Changes to a nanobody against thioredoxin domain-containing protein 17

The target is thioredoxin domain-containing protein 17 from Hymenoptera.

Target sequence: MVRCLRLQGYENFLKYVDDLETAESVYILYTGTKLPDTGKSWCPDCVEADPFIEQGFEAAPEETQLIIVEVGDRSFWKDRNCPFRTNPITRLKVLPTLIKWNTEKRLEGDQLLKPELIDMLITEDD

Starting nanobody, numbered sequentially along the chain: DVQLVESGGGLVQPGGSLRLSCAASESISSVKMLAWYRQGPGEQRELVAVIRAGDFTNYADSVKGRFTISRDNAKNMVYLLMSNLRPEDTAVYYCNRFYSTPWGQGTQVTVSS

Folding the sequences together gives this model.
């Protein structure tokens, strides 16, 4: 079973990765924050990608970590100066974005609708 | 907590080079992420370089290709080698853990003809 952790917002993301142990594979999914009344993200592309991401990580090695970062509400994300867009580590352009931590590898937007790309990210980088 | 002290700033001409140093009071071998920030006149502090596990590095677009962050765990030092300096690089430079407070005094870099 993949270890999955959900974080809320930029400050919690920074705090978590500052001391993150990297002996095993760590993946970070950046996604729109869930709305309280629906339990689903305000980001329709993120909602569409979720089942493909879940399926991909079901096949991942047991030691794999998946960190899900809810970036904030839509207005926060749409701001050109959103820190997830400007930070050199994240440099996000689109949601959802899935990265392999401490590598250059990432999948963005509709790439996350393609199980073969998710599988490649999880397995081939090693 | 680890105390980090910056040094190596100064006045330099455009196109010049400087190496900033950051001395740690304790061993940094277990510190996962170390970073350089800068704050120009009237500006917000910005992250310019980070060094992570496996010596993986990230740079702000404004400095990529010109600045190099490195660490020497044996000497408890973090460095920022700055080359091809521009007037826009004028700032107080700070060394810190990636997400940590408080900030040190910093070291002033002034790029001026």
């Amino acid at each position: 079973m993949v270890r999955c952790l959900r974080l809320q917002g930029y400050e919690n993301f920074l705090k978590y990765v500052d001391d993150l142990e990297t002996a095993e594979s760590v993946y970070i999914l950046y996604t729109g924050t869930k709305l309280p009344d629906t339990g689903k993200s305000w980001c329709p592309d993120c909602v569409e990608a979720d089942p493909f991401i879940e399926q991909g990580f079901e096949a991942a090695p047991e030691e794999t970590q998946l960190i899900i970062v809810e970036v904030g509400d839509r207005s926060f994300w749409k701001d050109r100066n959103c820190p997830f867009r400007t930070n050199p580590i994240t440099r996000l352009k689109v949601l959802p974005t899935l990265i392999k931590w401490n590598t250059e590898k990432r999948l963005e937007g509709d790439q996350l609708l393609k199980p073969e790309l998710i599988d490649m990210l999880i397995t081939e980088d090693d | 907590d680890v105390q980090l002290v910056e040094s190596g700033g100064g006045l330099v001409q455009p196109g010049g080079s400087l190496r900033l140093s950051c001395a740690a009071s304790e061993s940094i071998s277990s510190v996962k992420m170390l970073a350089w920030y800068r704050q120009g006149p009237g500006e917000q502090r910005e992250l310019v370089a980070v060094i992570r596990a496996g010596d993986f590095t990230n740079y702000a677009d404004s400095v990529k290709g010109r600045f190099t962050i490195s660490r020497d765990n044996a000497k408890n030092m973090v460095y920022l080698l700055m080359s091809n300096l521009r007037p826009e690089d004028t700032a107080v430079y700070y060394c810190n853990r990636f997400y940590s407070t408080p900030w040190g005094q910093g070291t002033q870099v002034t790029v001026s003809s």

All structures and binding outcomes here come from computation, and none has been measured.

Candidate 1 makes the change R52M in the binder's CDR2, which is predicted to impair binding severely. R52 lies against target I89, W101 and N102 and hydrogen bonds to N102, whereas the variant cannot be placed reliably on the target. Methionine cannot supply that hydrogen bond, which may matter in this sequence context. The starting design remains the parent sequence, on which the next change is made.

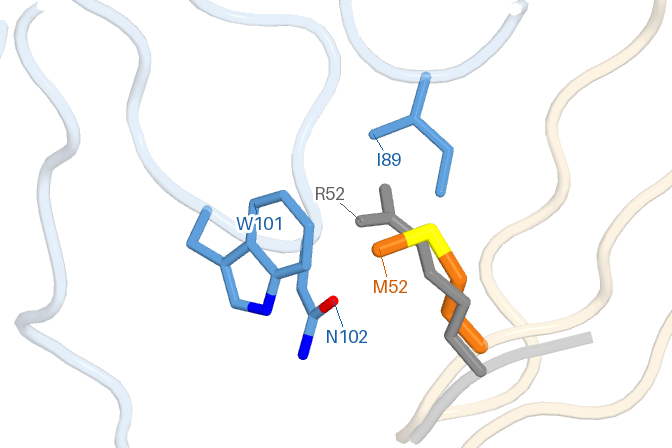
R52M beside target I89, W101 and N102, with the old side chain gray, the new one orange and target residues blue. Throughout, dashed lines are the polar contacts of just the one model drawn; the discussion ignores those that don't recur across predictions.

Candidate 2 combines N58L in CDR2 with S100G in CDR3, and its engagement with the target likely fades sharply. In the parent sequence, N58 rests on target P88 and I89, while S100 makes no lasting contact. The variant has no dependable bound model. Leucine may fit poorly or glycine may loosen the loop, but the two effects cannot be separated. Neither change is kept.

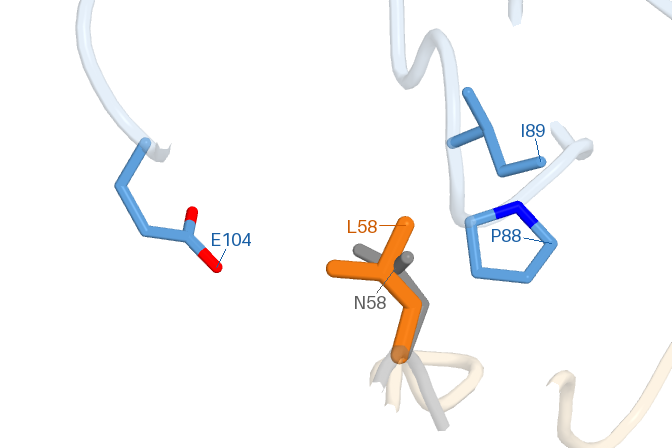
N58L with target P88, I89 and E104.

Candidate 3 carries K32H in CDR1, and its modelled complex appears less stable than that of the parent sequence. K32 lies along target E21 and forms a salt bridge with it. The variant's placement is uncertain, but histidine is shorter and mostly uncharged, so it is probably a poorer partner for glutamate. K32 stays.

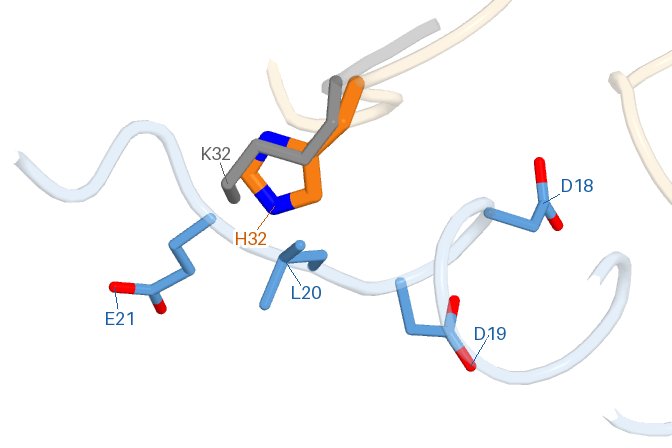
K32H with target D18, D19, L20 and E21.

Candidate 4 makes N58I in CDR2, and predicted affinity falls far below that of the parent sequence. No clear binding arrangement emerges to show whether the contacts with target P88 and I89 survive. Although both are nonpolar, a branched hydrophobic side chain seems to suit this spot less than asparagine's small, flat amide. The change is dropped.

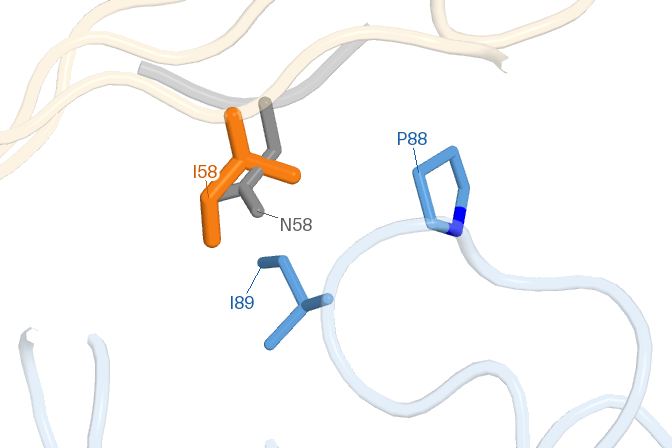
N58I with target P88 and I89.

Candidate 5 introduces R52M in CDR2 and F98L in CDR3, which together have essentially no predicted effect on binding. M52 touches target W101 and N102 but lacks arginine's hydrogen bond and its contact with I89. L98 keeps phenylalanine's contacts with target L14 and I89, exchanges V17 for D18, and hydrogen bonds to D18 through its backbone. Since R52M alone does so poorly, F98L appears to offset its cost. The parent sequence is unchanged.

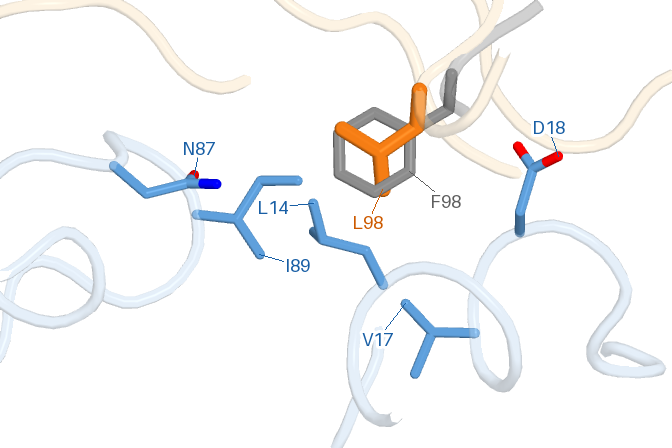
F98L with target L14, V17, D18, N87 and I89.

Candidate 6 pairs A53P in CDR2 with F98L in CDR3, and its engagement with the target likely intensifies. A53 only grazes target T22 and N102, whereas P53 settles against T22. L98 holds target L14 and I89 without reaching V17, and binder Y99 loses its backbone hydrogen bond to target D18. Proline may steady CDR2 and leucine may fit the nonpolar patch more easily, though neither can be credited alone. This becomes the parent sequence.

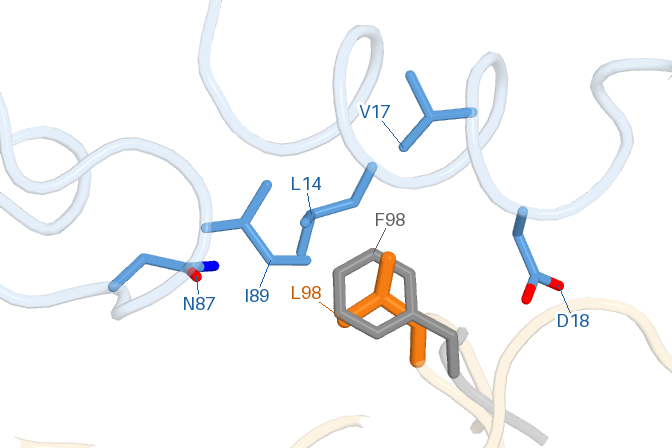
F98L beside target L14, V17, D18, N87 and I89.

Candidate 7 carries R52I, and its modelled complex appears far less stable than that of the new parent sequence. There, R52 leans on target W101 and hydrogen bonds to N102, while the variant finds no well-defined position. Isoleucine, short and branched near the backbone, may lack the reach this site needs. R52 stays.

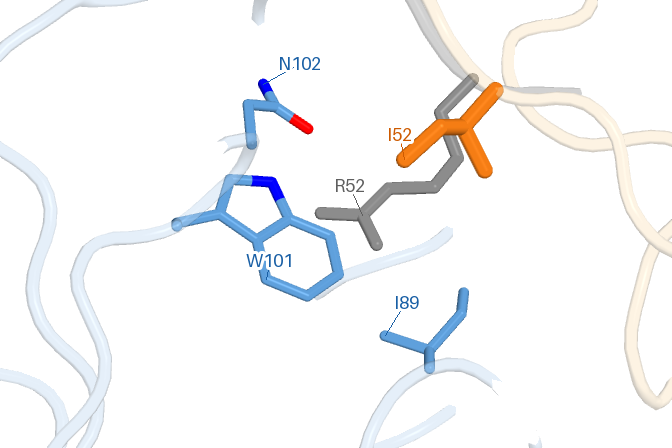
R52I with target I89, W101 and N102.

Candidate 8 makes K32R, and predicted affinity decreases relative to the parent sequence. Like lysine, R32 touches target D19 and L20 and forms a salt bridge with E21. It adds a hydrogen bond to the L20 backbone but no longer lies closely against E21, and binder Y99 gains contact with target E11. These contacts do not readily explain the decline, though positive charge alone seems insufficient. K32 is retained.

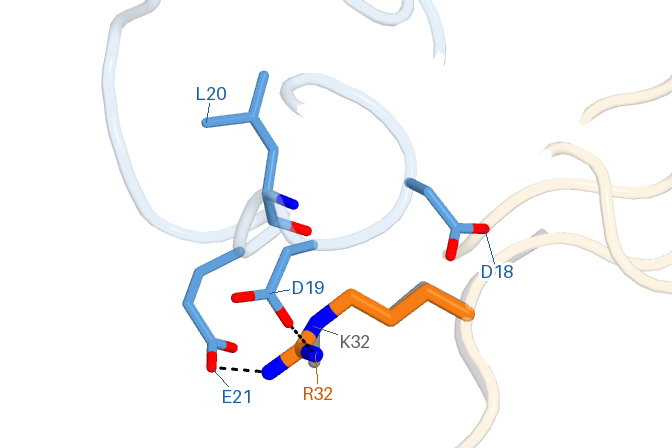
K32R with target D18, D19, L20 and E21.

Candidate 9 introduces N58A, which is predicted to impair binding. Alanine still touches target P88 but not I89. Elsewhere in CDR2, P53 loses target T22 and F56 loses target T103 and E104, although binder Y99 gains packing and a hydrogen bond with target E11. Asparagine may therefore help seat the whole of CDR2, and it stays.

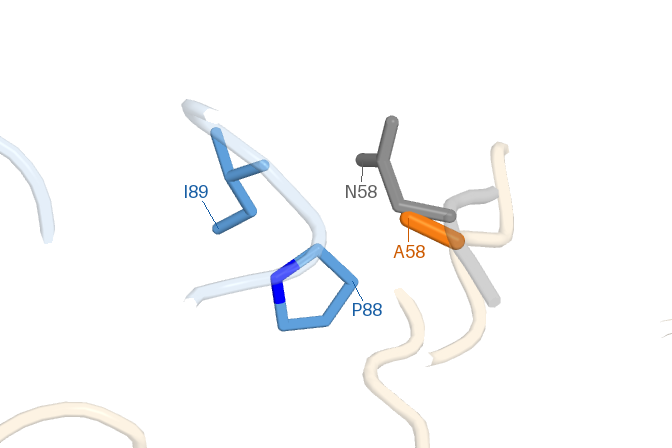
N58A with target P88 and I89.

Candidate 10 is the L98K variant, whose engagement with the target likely fades sharply. L98 sits against target L14 and I89, and with lysine there the binder cannot be positioned with confidence. Burying a charge against these hydrophobic side chains is probably costly. The change is discarded.

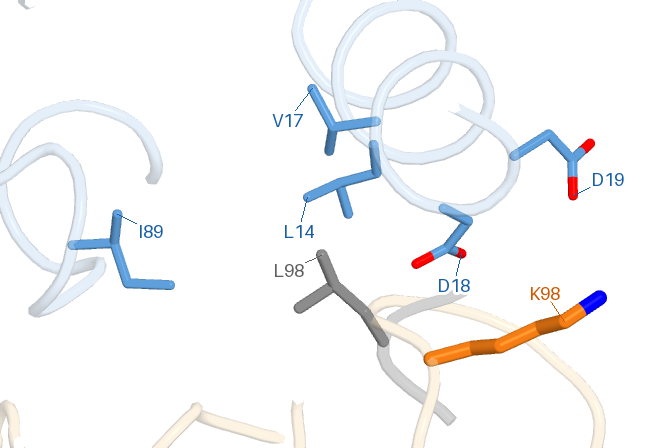
L98K with target L14, V17, D18, D19 and I89.

Candidate 11 carries R52K, and its modelled complex appears about as stable as that of the parent sequence. Lysine preserves the hydrogen bond to target N102 but gives up contact with W101. Binder Y99 picks up target E11, while binder F56 loses target T103 and E104. Another long, flexible side chain seems an adequate substitute, but with no gain it is not carried forward.

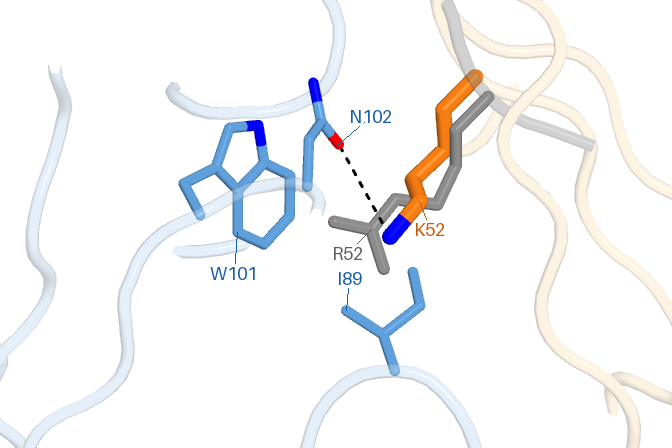
R52K with target I89, W101 and N102.

Candidate 12 makes Y99N in CDR3, and predicted affinity drops steeply from that of the parent sequence. Tyrosine spans L14, K15 and D18 on a target helix, whereas asparagine reaches only L14. Binder L98 also loses target L14, and a new hydrogen bond from binder K32 to the target's D19 backbone does not compensate. The broad ring probably covers the helix in a way a small amide cannot. Y99 stays.

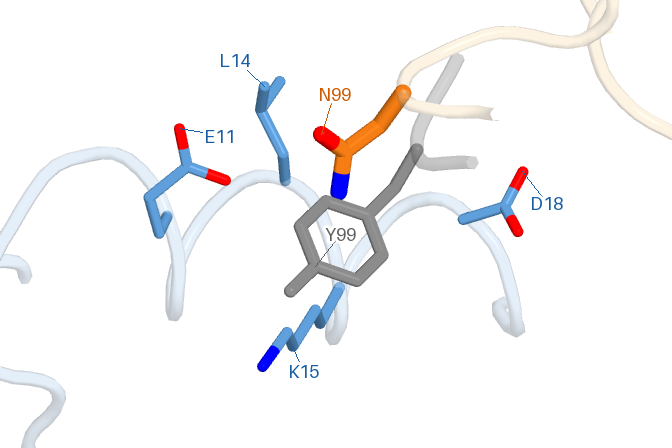
Y99N with target E11, L14, K15 and D18.

Candidate 13 introduces M33F in CDR1, which is expected to impair binding. Phenylalanine keeps methionine's contact with target W101 and adds I89. However, binder K32 loses its salt bridge to target E21, and binder P53 and F56 come away from target T22 and N102, respectively. The bulky ring may gain its own contact by displacing its neighbours. It is not kept.

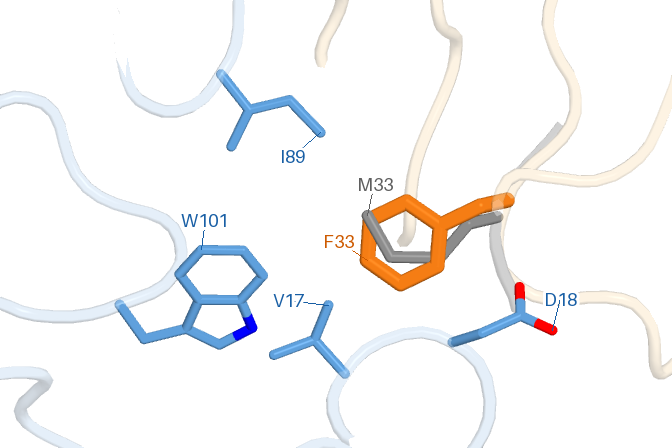
M33F with target V17, D18, I89 and W101.

Candidate 14 is the N58H variant, and its engagement with the target likely weakens greatly. Histidine meets target P88 and I89 just as asparagine does, so the contacts leave the result unexplained. The parent sequence keeps N58.

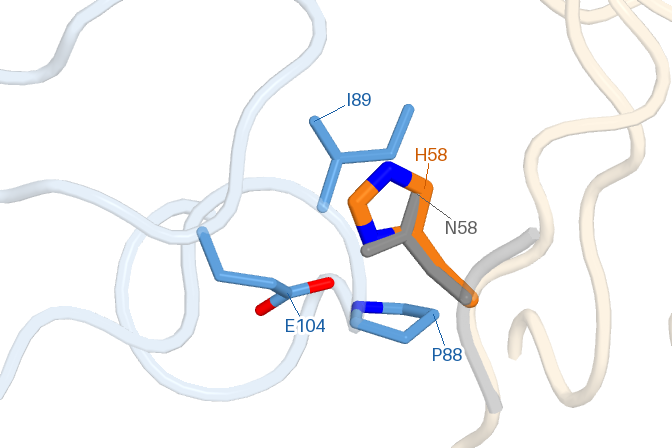
N58H with target P88, I89 and E104.

Candidate 15 carries R52Y and L98R, and its modelled complex appears far less stable than that of the parent sequence. The changes replace the binder residues facing target W101 and N102 and target L14 and I89, and no trustworthy bound structure results. A charge at binder position 98 may be unfavourable, as with L98K, but the rigid tyrosine could also contribute. Both are dropped.

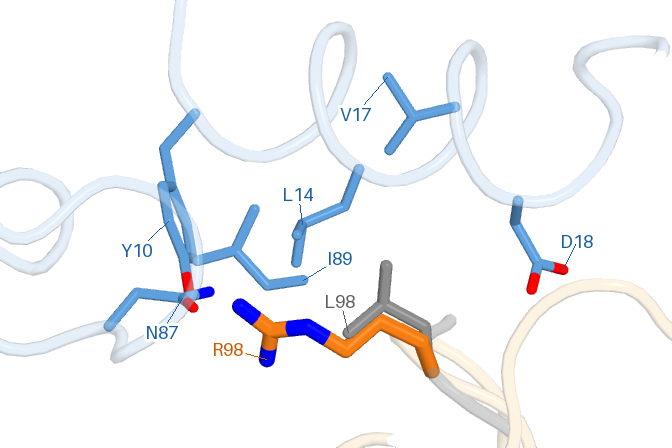
L98R, with the variant laid onto the earlier design's pose, beside target Y10, L14, V17, D18, N87 and I89.

Candidate 16 makes R52V, and predicted affinity decreases greatly against the parent sequence. The variant's position on the target is unresolved. Valine is probably too short to replace arginine against target W101 and N102, in line with the isoleucine result. The parent sequence stands.

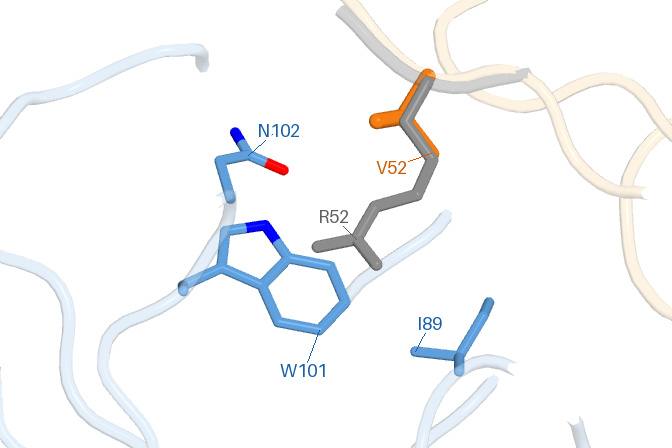
R52V, with the variant laid onto the earlier design's pose, beside target I89, W101 and N102.

Candidate 17 introduces M33I, which is predicted to improve binding. Methionine rests against target W101, whereas isoleucine only brushes V17, D18 and W101, so added contact does not explain the gain. Considered alongside M33F, the result suggests that a compact side chain leaves its neighbours room to settle. M33I joins A53P and F98L in the parent sequence.

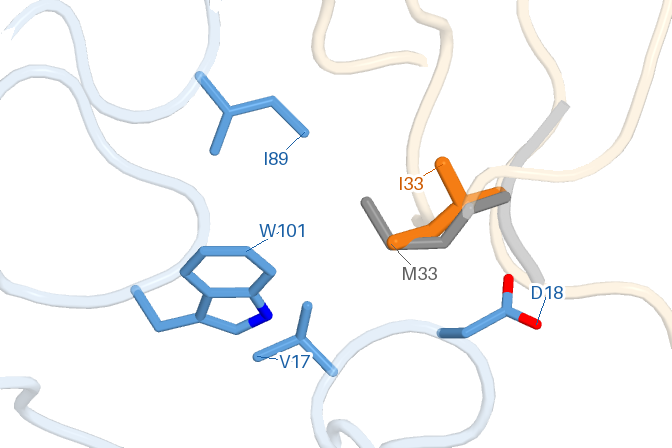
M33I with target V17, D18, I89 and W101.

Candidate 18 makes R52M in this parent sequence, and engagement with the target likely intensifies. Methionine keeps arginine's contacts with target I89 and W101 and lies against N102 instead of hydrogen bonding to it. The backbone of binder P53 now forms a hydrogen bond to target N102. This may satisfy the polar group while methionine fits the hydrophobic surface beside it, which could explain the contrast with candidate 1. The change is kept.

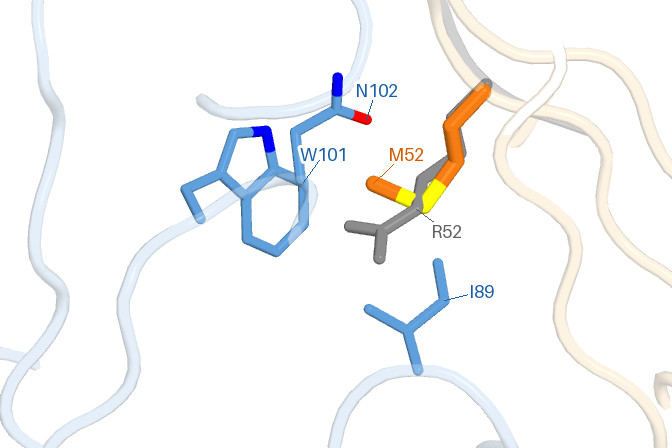
R52M with target I89, W101 and N102.

Candidate 18 is the best design overall. It carries M33I, R52M, A53P and F98L, has a confidently modelled interface, and is predicted to bind far better than the starting nanobody.

Final sequence: DVQLVESGGGLVQPGGSLRLSCAASESISSVKILAWYRQGPGEQRELVAVIMPGDFTNYADSVKGRFTISRDNAKNMVYLLMSNLRPEDTAVYYCNRLYSTPWGQGTQVTVSS

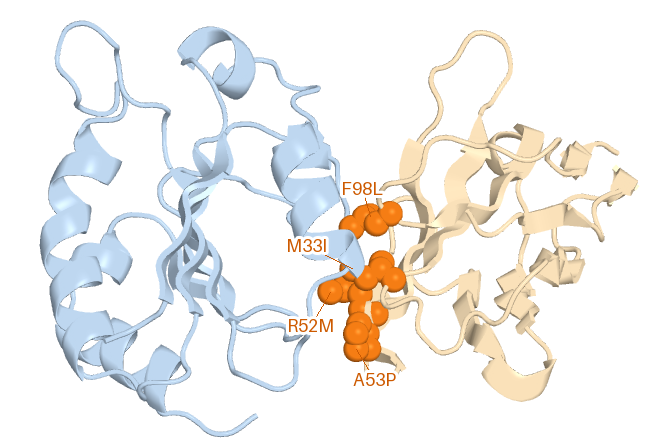
The whole final complex, with the target pale blue, the binder pale orange and the side chains that differ from the start as orange spheres.

Against this target, the predictions favor a binder that covers the hydrophobic residues L14, I89 and W101 and pairs with the charges around them. In CDR3, that means leucine at 98 against target L14 and I89, and tyrosine at 99 along the helix from target E11 to D18. Among the charged contacts, lysine at binder position 32 suits target E21 better than histidine or arginine does. The final model also has salt bridges from binder R97 to target D18 and from binder D61 to target R91, with further contacts from binder L47, V50, F56 and Y59, although no candidate tests these positions.

In CDR2, the predictions favor asparagine at 58 against target P88 and I89, and a long, flexible side chain at 52 against target W101 and N102. Lysine and arginine perform similarly at 52. Methionine does better than arginine with binder I33, P53 and L98 in place but far worse in the starting sequence, so its value depends on the rest of the binder. The predictions argue against short branched residues at binder position 52, a bulky ring at 33, a positive charge at 98, a small polar residue at 99, and every tested replacement of N58.